# Mutating a minibinder against a DUF3168 domain-containing protein

The target was a DUF3168 domain-containing protein.

Target sequence: MDVIGLAAEALKPISDEGTIVQQGWYDESLKRLHVTLWKLRDTEDAHSDDECEIEAASIQVNIWSRSDQQTLVKRIKRLMKKNGFLFQEGNDQTETDTGIFINAMRFLILKEAEETEE

Starting binder sequence: MTNEEKEQVLMDLMYMIQREIPIKKIRAFNRLTIKFQRMFKSGGEVSDEDFEKLKQELEDFYEKVLAANQ

Modelled complex:
């Protein structure tokens, strides 16, 4: 499962409007609001044996900006939910020394094992 | 080590951290990612001393991440 590709597709409406959405982490060179996507390591508790046939993947979605972006947070949550992602947790943080505001979000996606490939 | 090799070593370590970092530690981690970005943006040669110092900071941070996840 390509969780980064699925998340990028889910967020296509905001990227089509000119918001930077990319795989990675904070990029100081961009000097503007950007959204990043990063695949997290799955825990043992997130899987079962082969008999489960359900794949689970977790993704970190961060908004890096200069202020709290709650309107964009709500929009991202709606877009991700529409595309099968489950919101897990969020954390909003500011770093006084850098002036960077972080809206951090984590999502989980569950998919049945792929059966369409030969 | 060349600048490219030093950069790659630090990037690999940061990727390991990013996969496991608790959400509440992202701010503290990002201070280190900014140090990394500025180190390799300055356009000059990265000294072995500066490289080893940041590498140690990242290793120490990674140990805290692993401990927090236990």
């Amino acid at each position: 499962m390509d969780v980064i590709g699925l998340a990028a597709e889910a967020l296509k409406p905001i990227s089509d409007e000119g918001t930077i959405v990319q795989q990675g982490w904070y990029d100081e060179s961009l000097k503007r609001l950007h959204v990043t996507l990063w695949k997290l390591r799955d825990t043992e508790d997130a899987h079962s044996d082969d008999e489960c046939e359900i794949e689970a993947a977790s993704i970190q979605v961060n908004i890096w900006s200069r202020s709290d972006q709650q309107t964009l947070v709500k929009r991202i949550k709606r877009l991700m939910k529409k595309n099968g992602f489950l919101f897990q947790e969020g954390n909003d943080q500011t770093e006084t020394d850098t002036g960077i505001f972080i809206n951090a979000m984590r999502f989980l996606i569950l998919k049945e094992a792929e059966e369409t490939e030969e | 080590m060349t600048n490219e090799e030093k950069e790659q070593v630090l990037m690999d370590l940061m990727y390991m951290i990013q996969r496991e970092i608790p959400i509440k530690k992202i701010r503290a981690f990002n201070r280190l990612t900014i140090k990394f970005q500025r180190m390799f943006k300055s356009g000059g040669e990265v000294s072995d001393e500066d490289f080893e110092k940041l590498k140690q900071e990242l290793e120490d941070f990674y140990e805290k991440v692993l401990a927090a996840n236990q």

All structures and binding outcomes here were predicted by computation, not measured.

## Step 1: p.Ile23Arg

Binder Ile23, in helix 2, lay against target Glu89, Gly90, Asn91, Ala104 and Arg106, and its backbone hydrogen-bonded to Gln93. Calculations indicated that arginine here strongly disfavored complex formation. The variant could not be placed reliably, perhaps because a long, positive side chain fitted poorly beside target Arg106. The starting design remained the baseline.

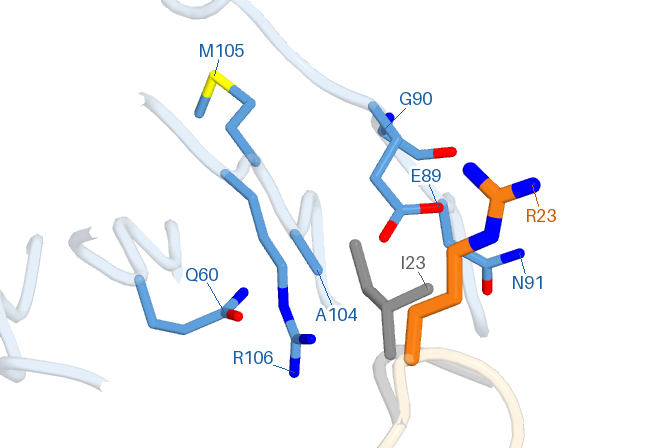
The p.Ile23Arg variant on the earlier pose, with the old side chain gray, the new one orange, and target residues including Glu89, Ala104 and Arg106 blue. Each close-up shows one of several predicted models, with close polar atoms joined by dashes; the discussion ignores those that don't recur across predictions.

## Step 2: p.Ile23His

Histidine replaced the same isoleucine on the target's strands. The modeled interface was less stable, and Ile23 stayed. His23 kept the old contacts, touched target Met105 and hydrogen-bonded to Gln60. Despite these additions, a flat, polar ring probably suited the patch less than an aliphatic side chain.

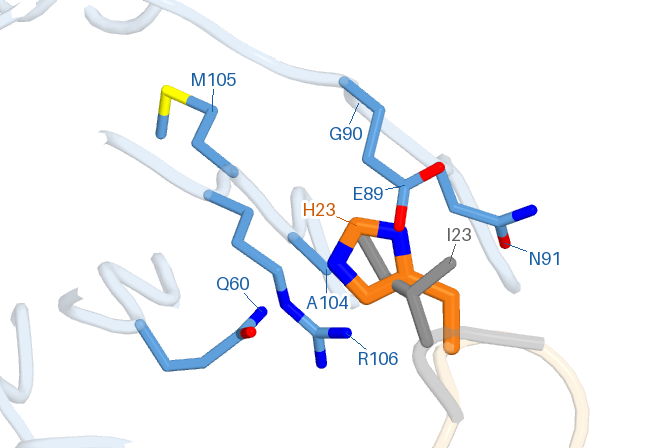
The p.Ile23His mutation beside target Gln60, Ala104, Met105 and Arg106.

## Step 3: p.Ile23Asp + p.Thr33Ile

Binder Ile23 was changed again, together with Thr33, which grazed target Trp25. The pair was a heavy loser for predicted binding and was discarded. No dependable pose emerged. A carboxylate near target Glu89 was a plausible cause, although the two mutations were not separated.

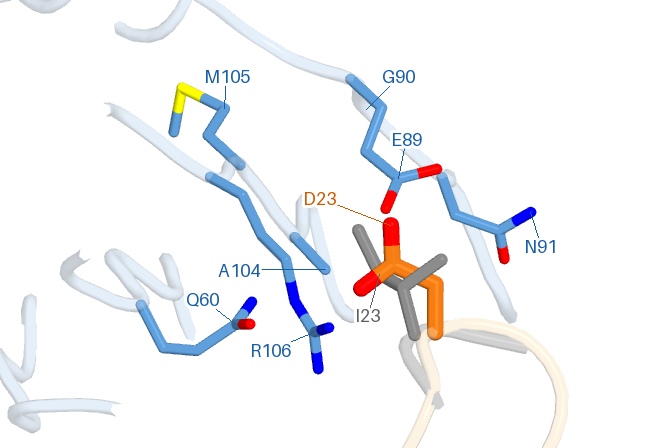
The p.Ile23Asp mutation overlaid on the earlier pose, near target Glu89, Asn91 and Arg106.

## Step 4: p.Lys24Gly + p.Thr33Val

In helix 2, binder Lys24 only brushed target Asn91 and Gln93, as Thr33 did target Trp25. Calculations indicated that the pair strongly favored complex formation, and it entered the baseline.

Gly24 made little contact, but Val33 packed against target Trp25. Binder Met11 and Met14 also reached that ring and Gln18 hydrogen-bonded to it, while Ile26 lost touch with it. Exchanging threonine's hydroxyl for a methyl may have helped enclose the tryptophan, though neither mutation could be credited alone.

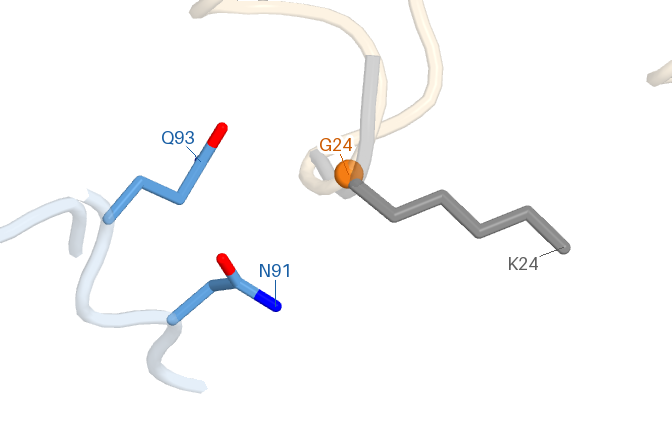
The p.Lys24Gly mutation beside target Asn91 and Gln93.

## Step 5: p.Tyr15Gln + p.Gln18Arg

In helix 1, binder Tyr15 rested on target Trp25, while Gln18 hydrogen-bonded to that residue and touched both it and Trp38. The predicted interface was less stable after these mutations, so neither was kept. Gln15 met target Trp38 instead, and Arg18 touched both rings without the hydrogen bond. Binder Met11 and Met14 left Trp25, a loss that new contacts from Ile26 and Asn30 apparently did not repay.

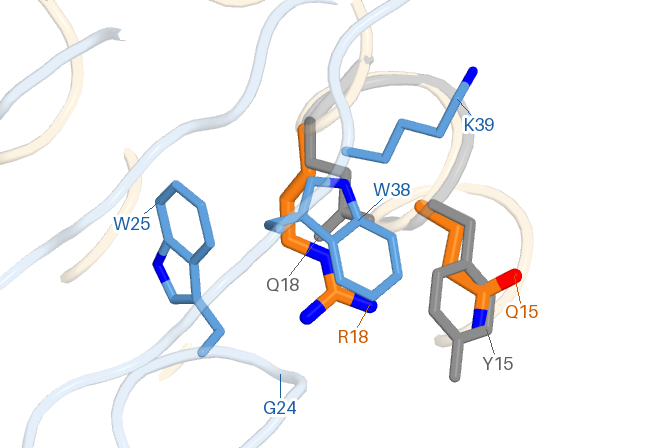
The p.Tyr15Gln + p.Gln18Arg pair with target Trp25, Trp38 and Lys39.

## Step 6: p.Ile21Arg

Ile21, in a binder loop, hydrogen-bonded through its backbone to target Arg106. Arginine lost by a wide margin in predicted binding and was dropped. The complex had no trustworthy arrangement. Added positive charge near target Arg41 and Arg106 may have caused repulsion.

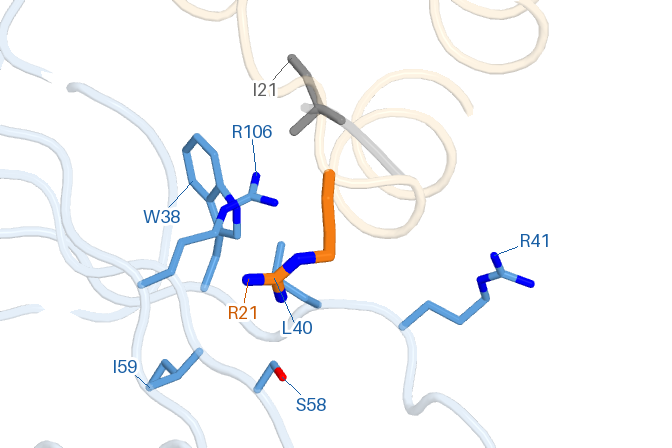
The p.Ile21Arg variant superimposed on the earlier pose, with target Leu40, Arg41 and Arg106.

## Step 7: p.Phe29Trp + p.Arg31Glu

Binder Phe29 contacted target Trp25 and Trp38, and Arg31 formed salt bridges with target Glu95 and Asp97. Calculations indicated that the pair was roughly neutral toward complex formation, so the baseline stood. Trp29 kept only Trp38, Glu31 scarcely reached Glu95, and binder Arg19 gained target Leu40. The contacts did not explain why the charge reversal was tolerated.

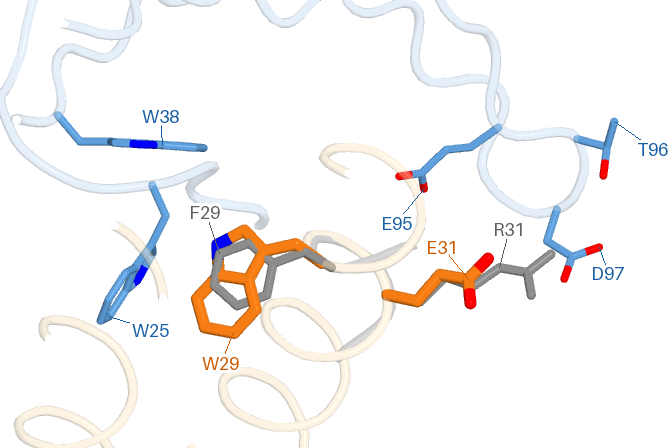
The p.Phe29Trp + p.Arg31Glu pair with target Trp25, Trp38, Glu95 and Asp97.

## Step 8: p.Asn30Val

Binder Asn30, in helix 2, sat against target Tyr26 and Trp64. With valine, the modeled interface was much less stable, and asparagine was retained. Val30 kept both contacts and added target Glu95, while binder Ile26 traded target Gln60 for Trp64. The site may have preferred a small polar amide to a branched hydrocarbon.

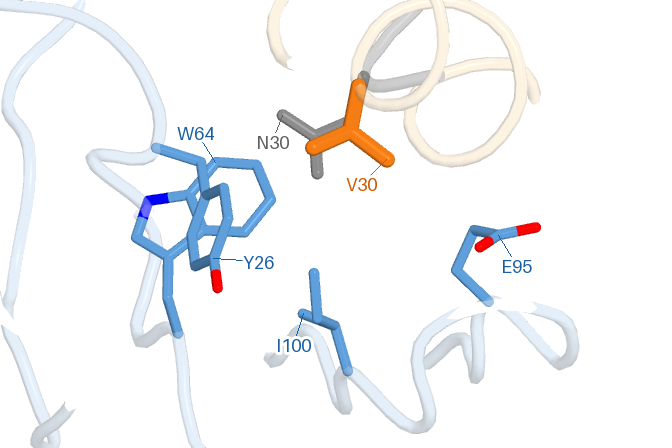
The p.Asn30Val mutation among target Tyr26, Trp64 and Glu95.

## Step 9: p.Ile26Ser + p.Gln37Phe

Binder Ile26 packed against target Trp38 and Gln60, and Gln37 hydrogen-bonded to the target backbone at Tyr26 and Glu28. The pair was a major loss for predicted binding and was set aside. Its placement on the target was uncertain. Serine offered less nonpolar surface and phenylalanine had no amide for hydrogen bonding, so either could have been responsible.

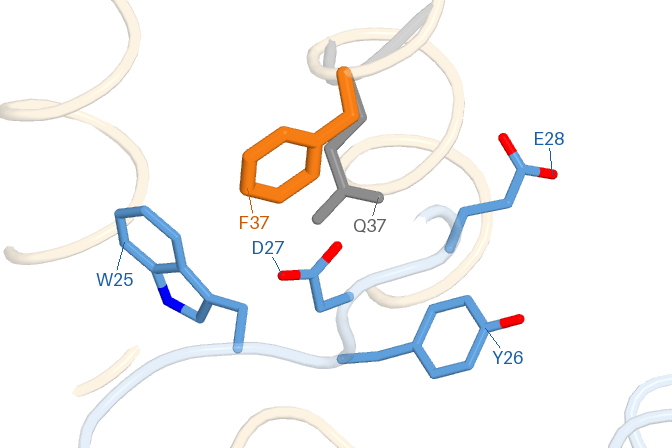
The p.Gln37Phe mutation laid over the earlier pose, near target Tyr26, Asp27 and Glu28.

## Step 10: p.Arg38Met

Binder Arg38 formed a salt bridge with Glu28 in a target helix. Calculations indicated that methionine strongly disfavored complex formation, and arginine stayed. Met38 made no lasting contact and nothing else shifted, suggesting that the charge pair itself mattered.

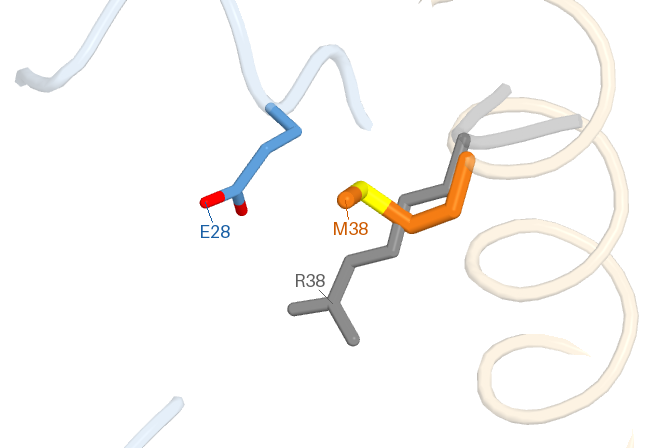
The p.Arg38Met mutation opposite target Glu28.

## Step 11: p.Asn30Phe

Phenylalanine replaced binder Asn30 next to target Tyr26 and Trp64. The predicted interface was far less stable, leaving the baseline unchanged. Phe30 touched both aromatics as well as target Glu95, Thr98 and Ile100. As with valine, the extra contacts seemingly could not make up for the amide's shape and polarity.

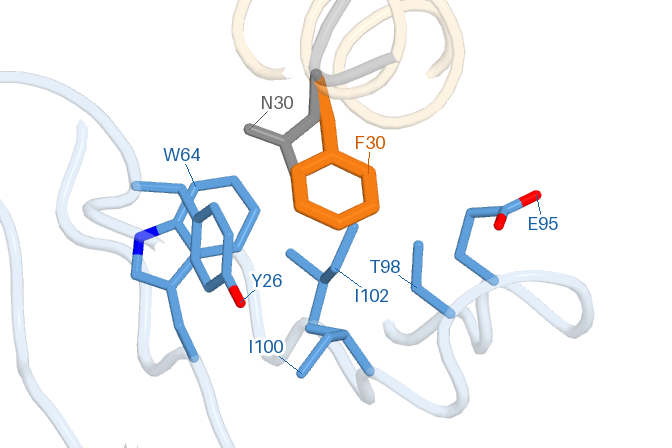
The p.Asn30Phe mutation among target Tyr26, Trp64, Glu95 and Ile100.

## Step 12: p.Ala68Glu

Binder Ala68, in helix 3, had no persistent contact with the target. Glutamate was about neutral for predicted binding and was not adopted. It made no steady contact either, as expected of a position away from the interface.

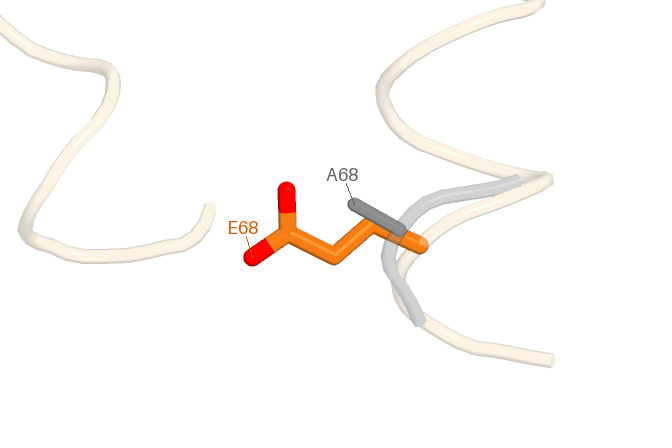
The p.Ala68Glu mutation, with no target residue near enough to draw.

## Step 13: p.Tyr15Trp + p.Glu20Met

Binder Tyr15 leaned on target Trp25, while Glu20 packed against target Arg41 and formed a salt bridge with it. Calculations indicated that the pair strongly disfavored complex formation, and it was rejected. Trp15 switched to target Trp38, Met20 hardly reached Arg41, and binder Met11's packing and Gln18's hydrogen bond at Trp25 disappeared. Both the missing salt bridge and the disturbed cluster could have contributed.

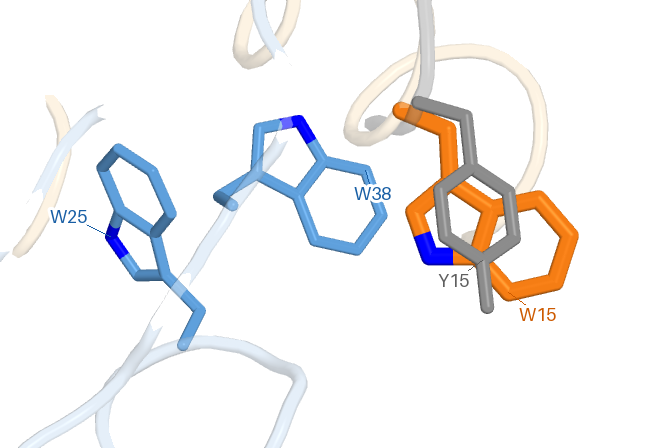
The p.Tyr15Trp mutation with target Trp25 and Trp38.

## Step 14: p.Val33Gln

Binder Val33 had packed against target Trp25 since step 4. With glutamine, the modeled interface was much less stable, so valine remained. Gln33 still touched the ring, but binder Met11 and Met14 lost it and Gln18 lost its hydrogen bond. Threonine had lacked the same interactions, suggesting that a compact nonpolar residue here helped helix 1 close around Trp25.

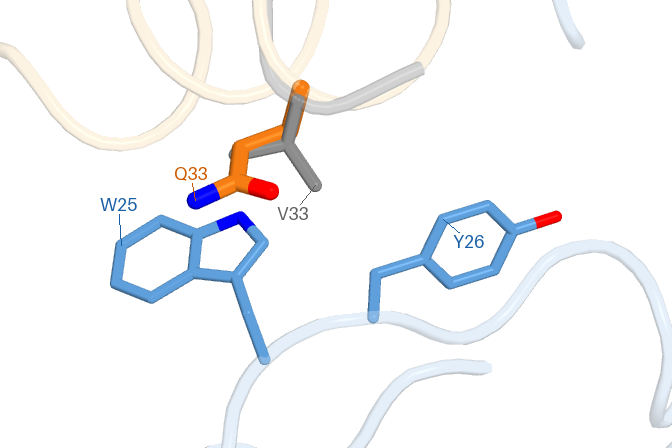
The p.Val33Gln mutation beside target Trp25 and Tyr26.

## Step 15: p.Glu20Asp + p.Phe29Leu

Binder Glu20 paired with target Arg41, and Phe29 spanned target Trp25 and Trp38. The combination lost heavily in predicted binding and was not carried forward. Asp20 kept the salt bridge without the packing, Leu29 only skimmed Trp25, and that ring again lost its step 4 gains from helix 1. The smaller side chains probably lacked reach, though their separate effects were unknown.

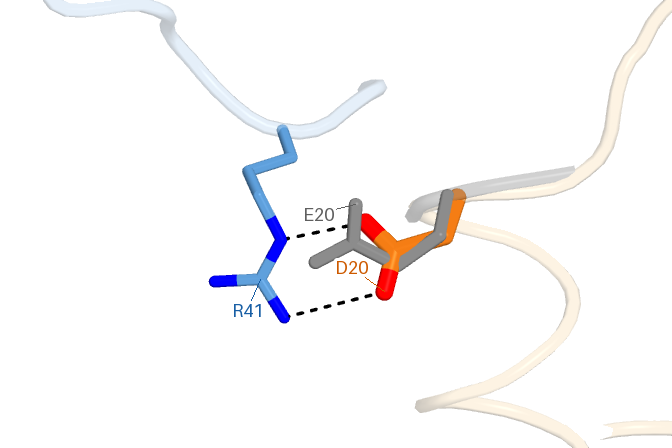
The p.Glu20Asp mutation facing target Arg41.

## Step 16: p.Asn30Thr + p.Arg38Ile

Binder Asn30 adjoined target Tyr26 and Trp64, and Arg38 paired with target Glu28. Calculations indicated that these mutations strongly disfavored complex formation, and the baseline held. No reliable binding geometry was found. The result agreed with the earlier single mutations at both positions, without showing which loss mattered more.

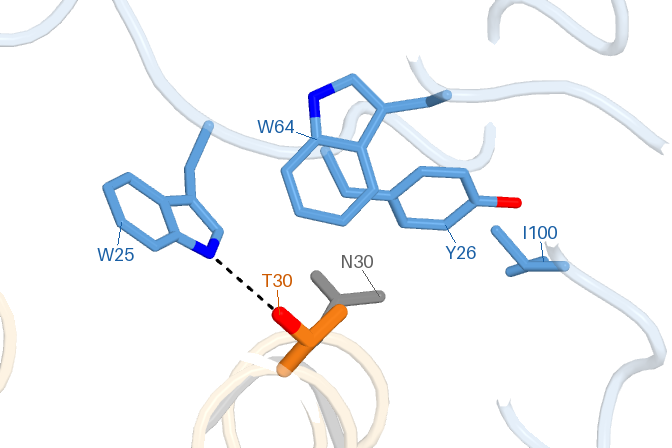
The p.Asn30Thr mutation with target Tyr26, Trp64 and Ile100.

## Step 17: p.Ile34Thr

Binder Ile34, in helix 2, rested on target Tyr26. The predicted interface was far less stable with threonine, so isoleucine was kept. Thr34 made only glancing contact with target Tyr26 and Glu28, and was probably too small and polar to cover the aromatic ring.

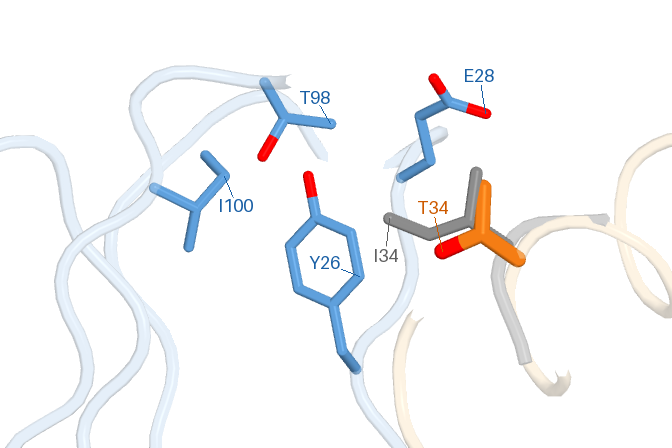
The p.Ile34Thr mutation near target Tyr26 and Glu28.

## Step 18: p.Lys25Met

Binder Lys25, in helix 2, had no regular partner on the target. Methionine was a winner for predicted binding and joined the baseline. Met25 had no partner either, and binder Arg27 stopped packing against target Gln93, so the contacts did not explain the gain.

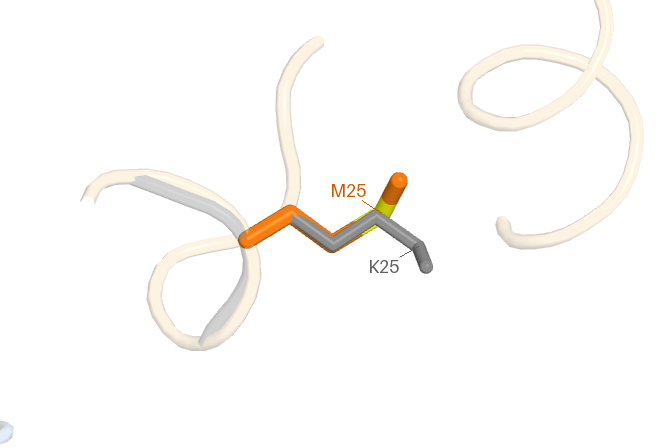
The p.Lys25Met mutation, with no target residue close enough to show.

## Step 19: p.Arg27Met

Binder Arg27 hydrogen-bonded to the backbone of target Thr94 and lay against Glu95. Calculations indicated that methionine favored complex formation, and it was adopted. Met27 nestled against target Trp64, Gln93, Thr94, Glu95, Ile100 and Ile102, and binder Ile26 also reached Trp64. A flexible, uncharged side chain probably covered enough hydrophobic surface to outweigh the lost hydrogen bond.

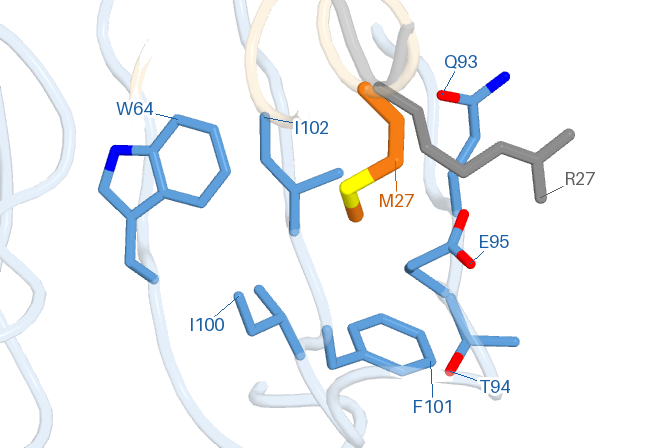
The p.Arg27Met mutation among target Trp64, Glu95, Ile100 and Ile102.

## The final design and what the predictions favored

The best design carried p.Lys24Gly + p.Lys25Met + p.Arg27Met + p.Thr33Val. Its interface was modeled with confidence, and its predicted binding was far better than the starting design's.

Final binder sequence: MTNEEKEQVLMDLMYMIQREIPIGMIMAFNRLVIKFQRMFKSGGEVSDEDFEKLKQELEDFYEKVLAANQ

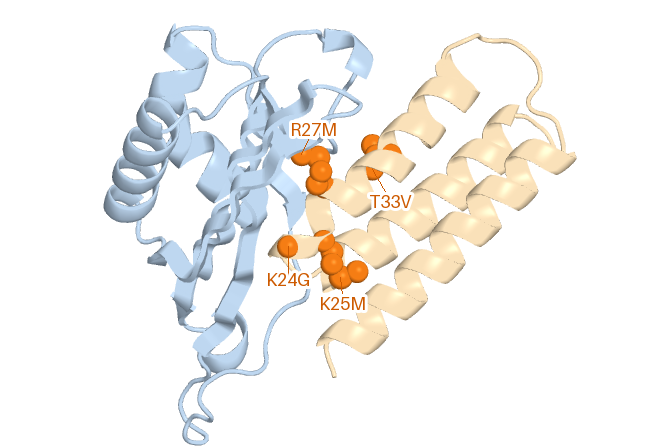
The final complex, with the target pale blue, the binder pale orange and the side chains that differ from the start as orange spheres.

The predictions favored a binder that surrounded target Trp25, using Met11, Met14, Tyr15, Phe29, a compact nonpolar Val33 and a hydrogen-bonding Gln18. They also favored hydrophobic binder residues Ile23, Ile26 and Met27 on the target's strands, and Ile34 on target Tyr26. Gly24 and Met25 accompanied gains for less evident reasons.

Among polar binder residues, the models preferred Asn30 beside target Tyr26 and Trp64, Gln37 against the target backbone, and salt bridges from Arg38 to target Glu28 and from Glu20 to target Arg41. Evidence for binder positions 15, 18, 20, 24, 26, 29 and 37 came only from paired mutations, and positions 11 and 14 were never varied.

The predictions argued against charged or polar residues at binder position 23, arginine at 21, hydrophobic replacements at 30, polar ones at 33 or 34, and removal of the positive charge at 38. Extra contacts alone were a poor guide when the side chain did not match its patch of the target.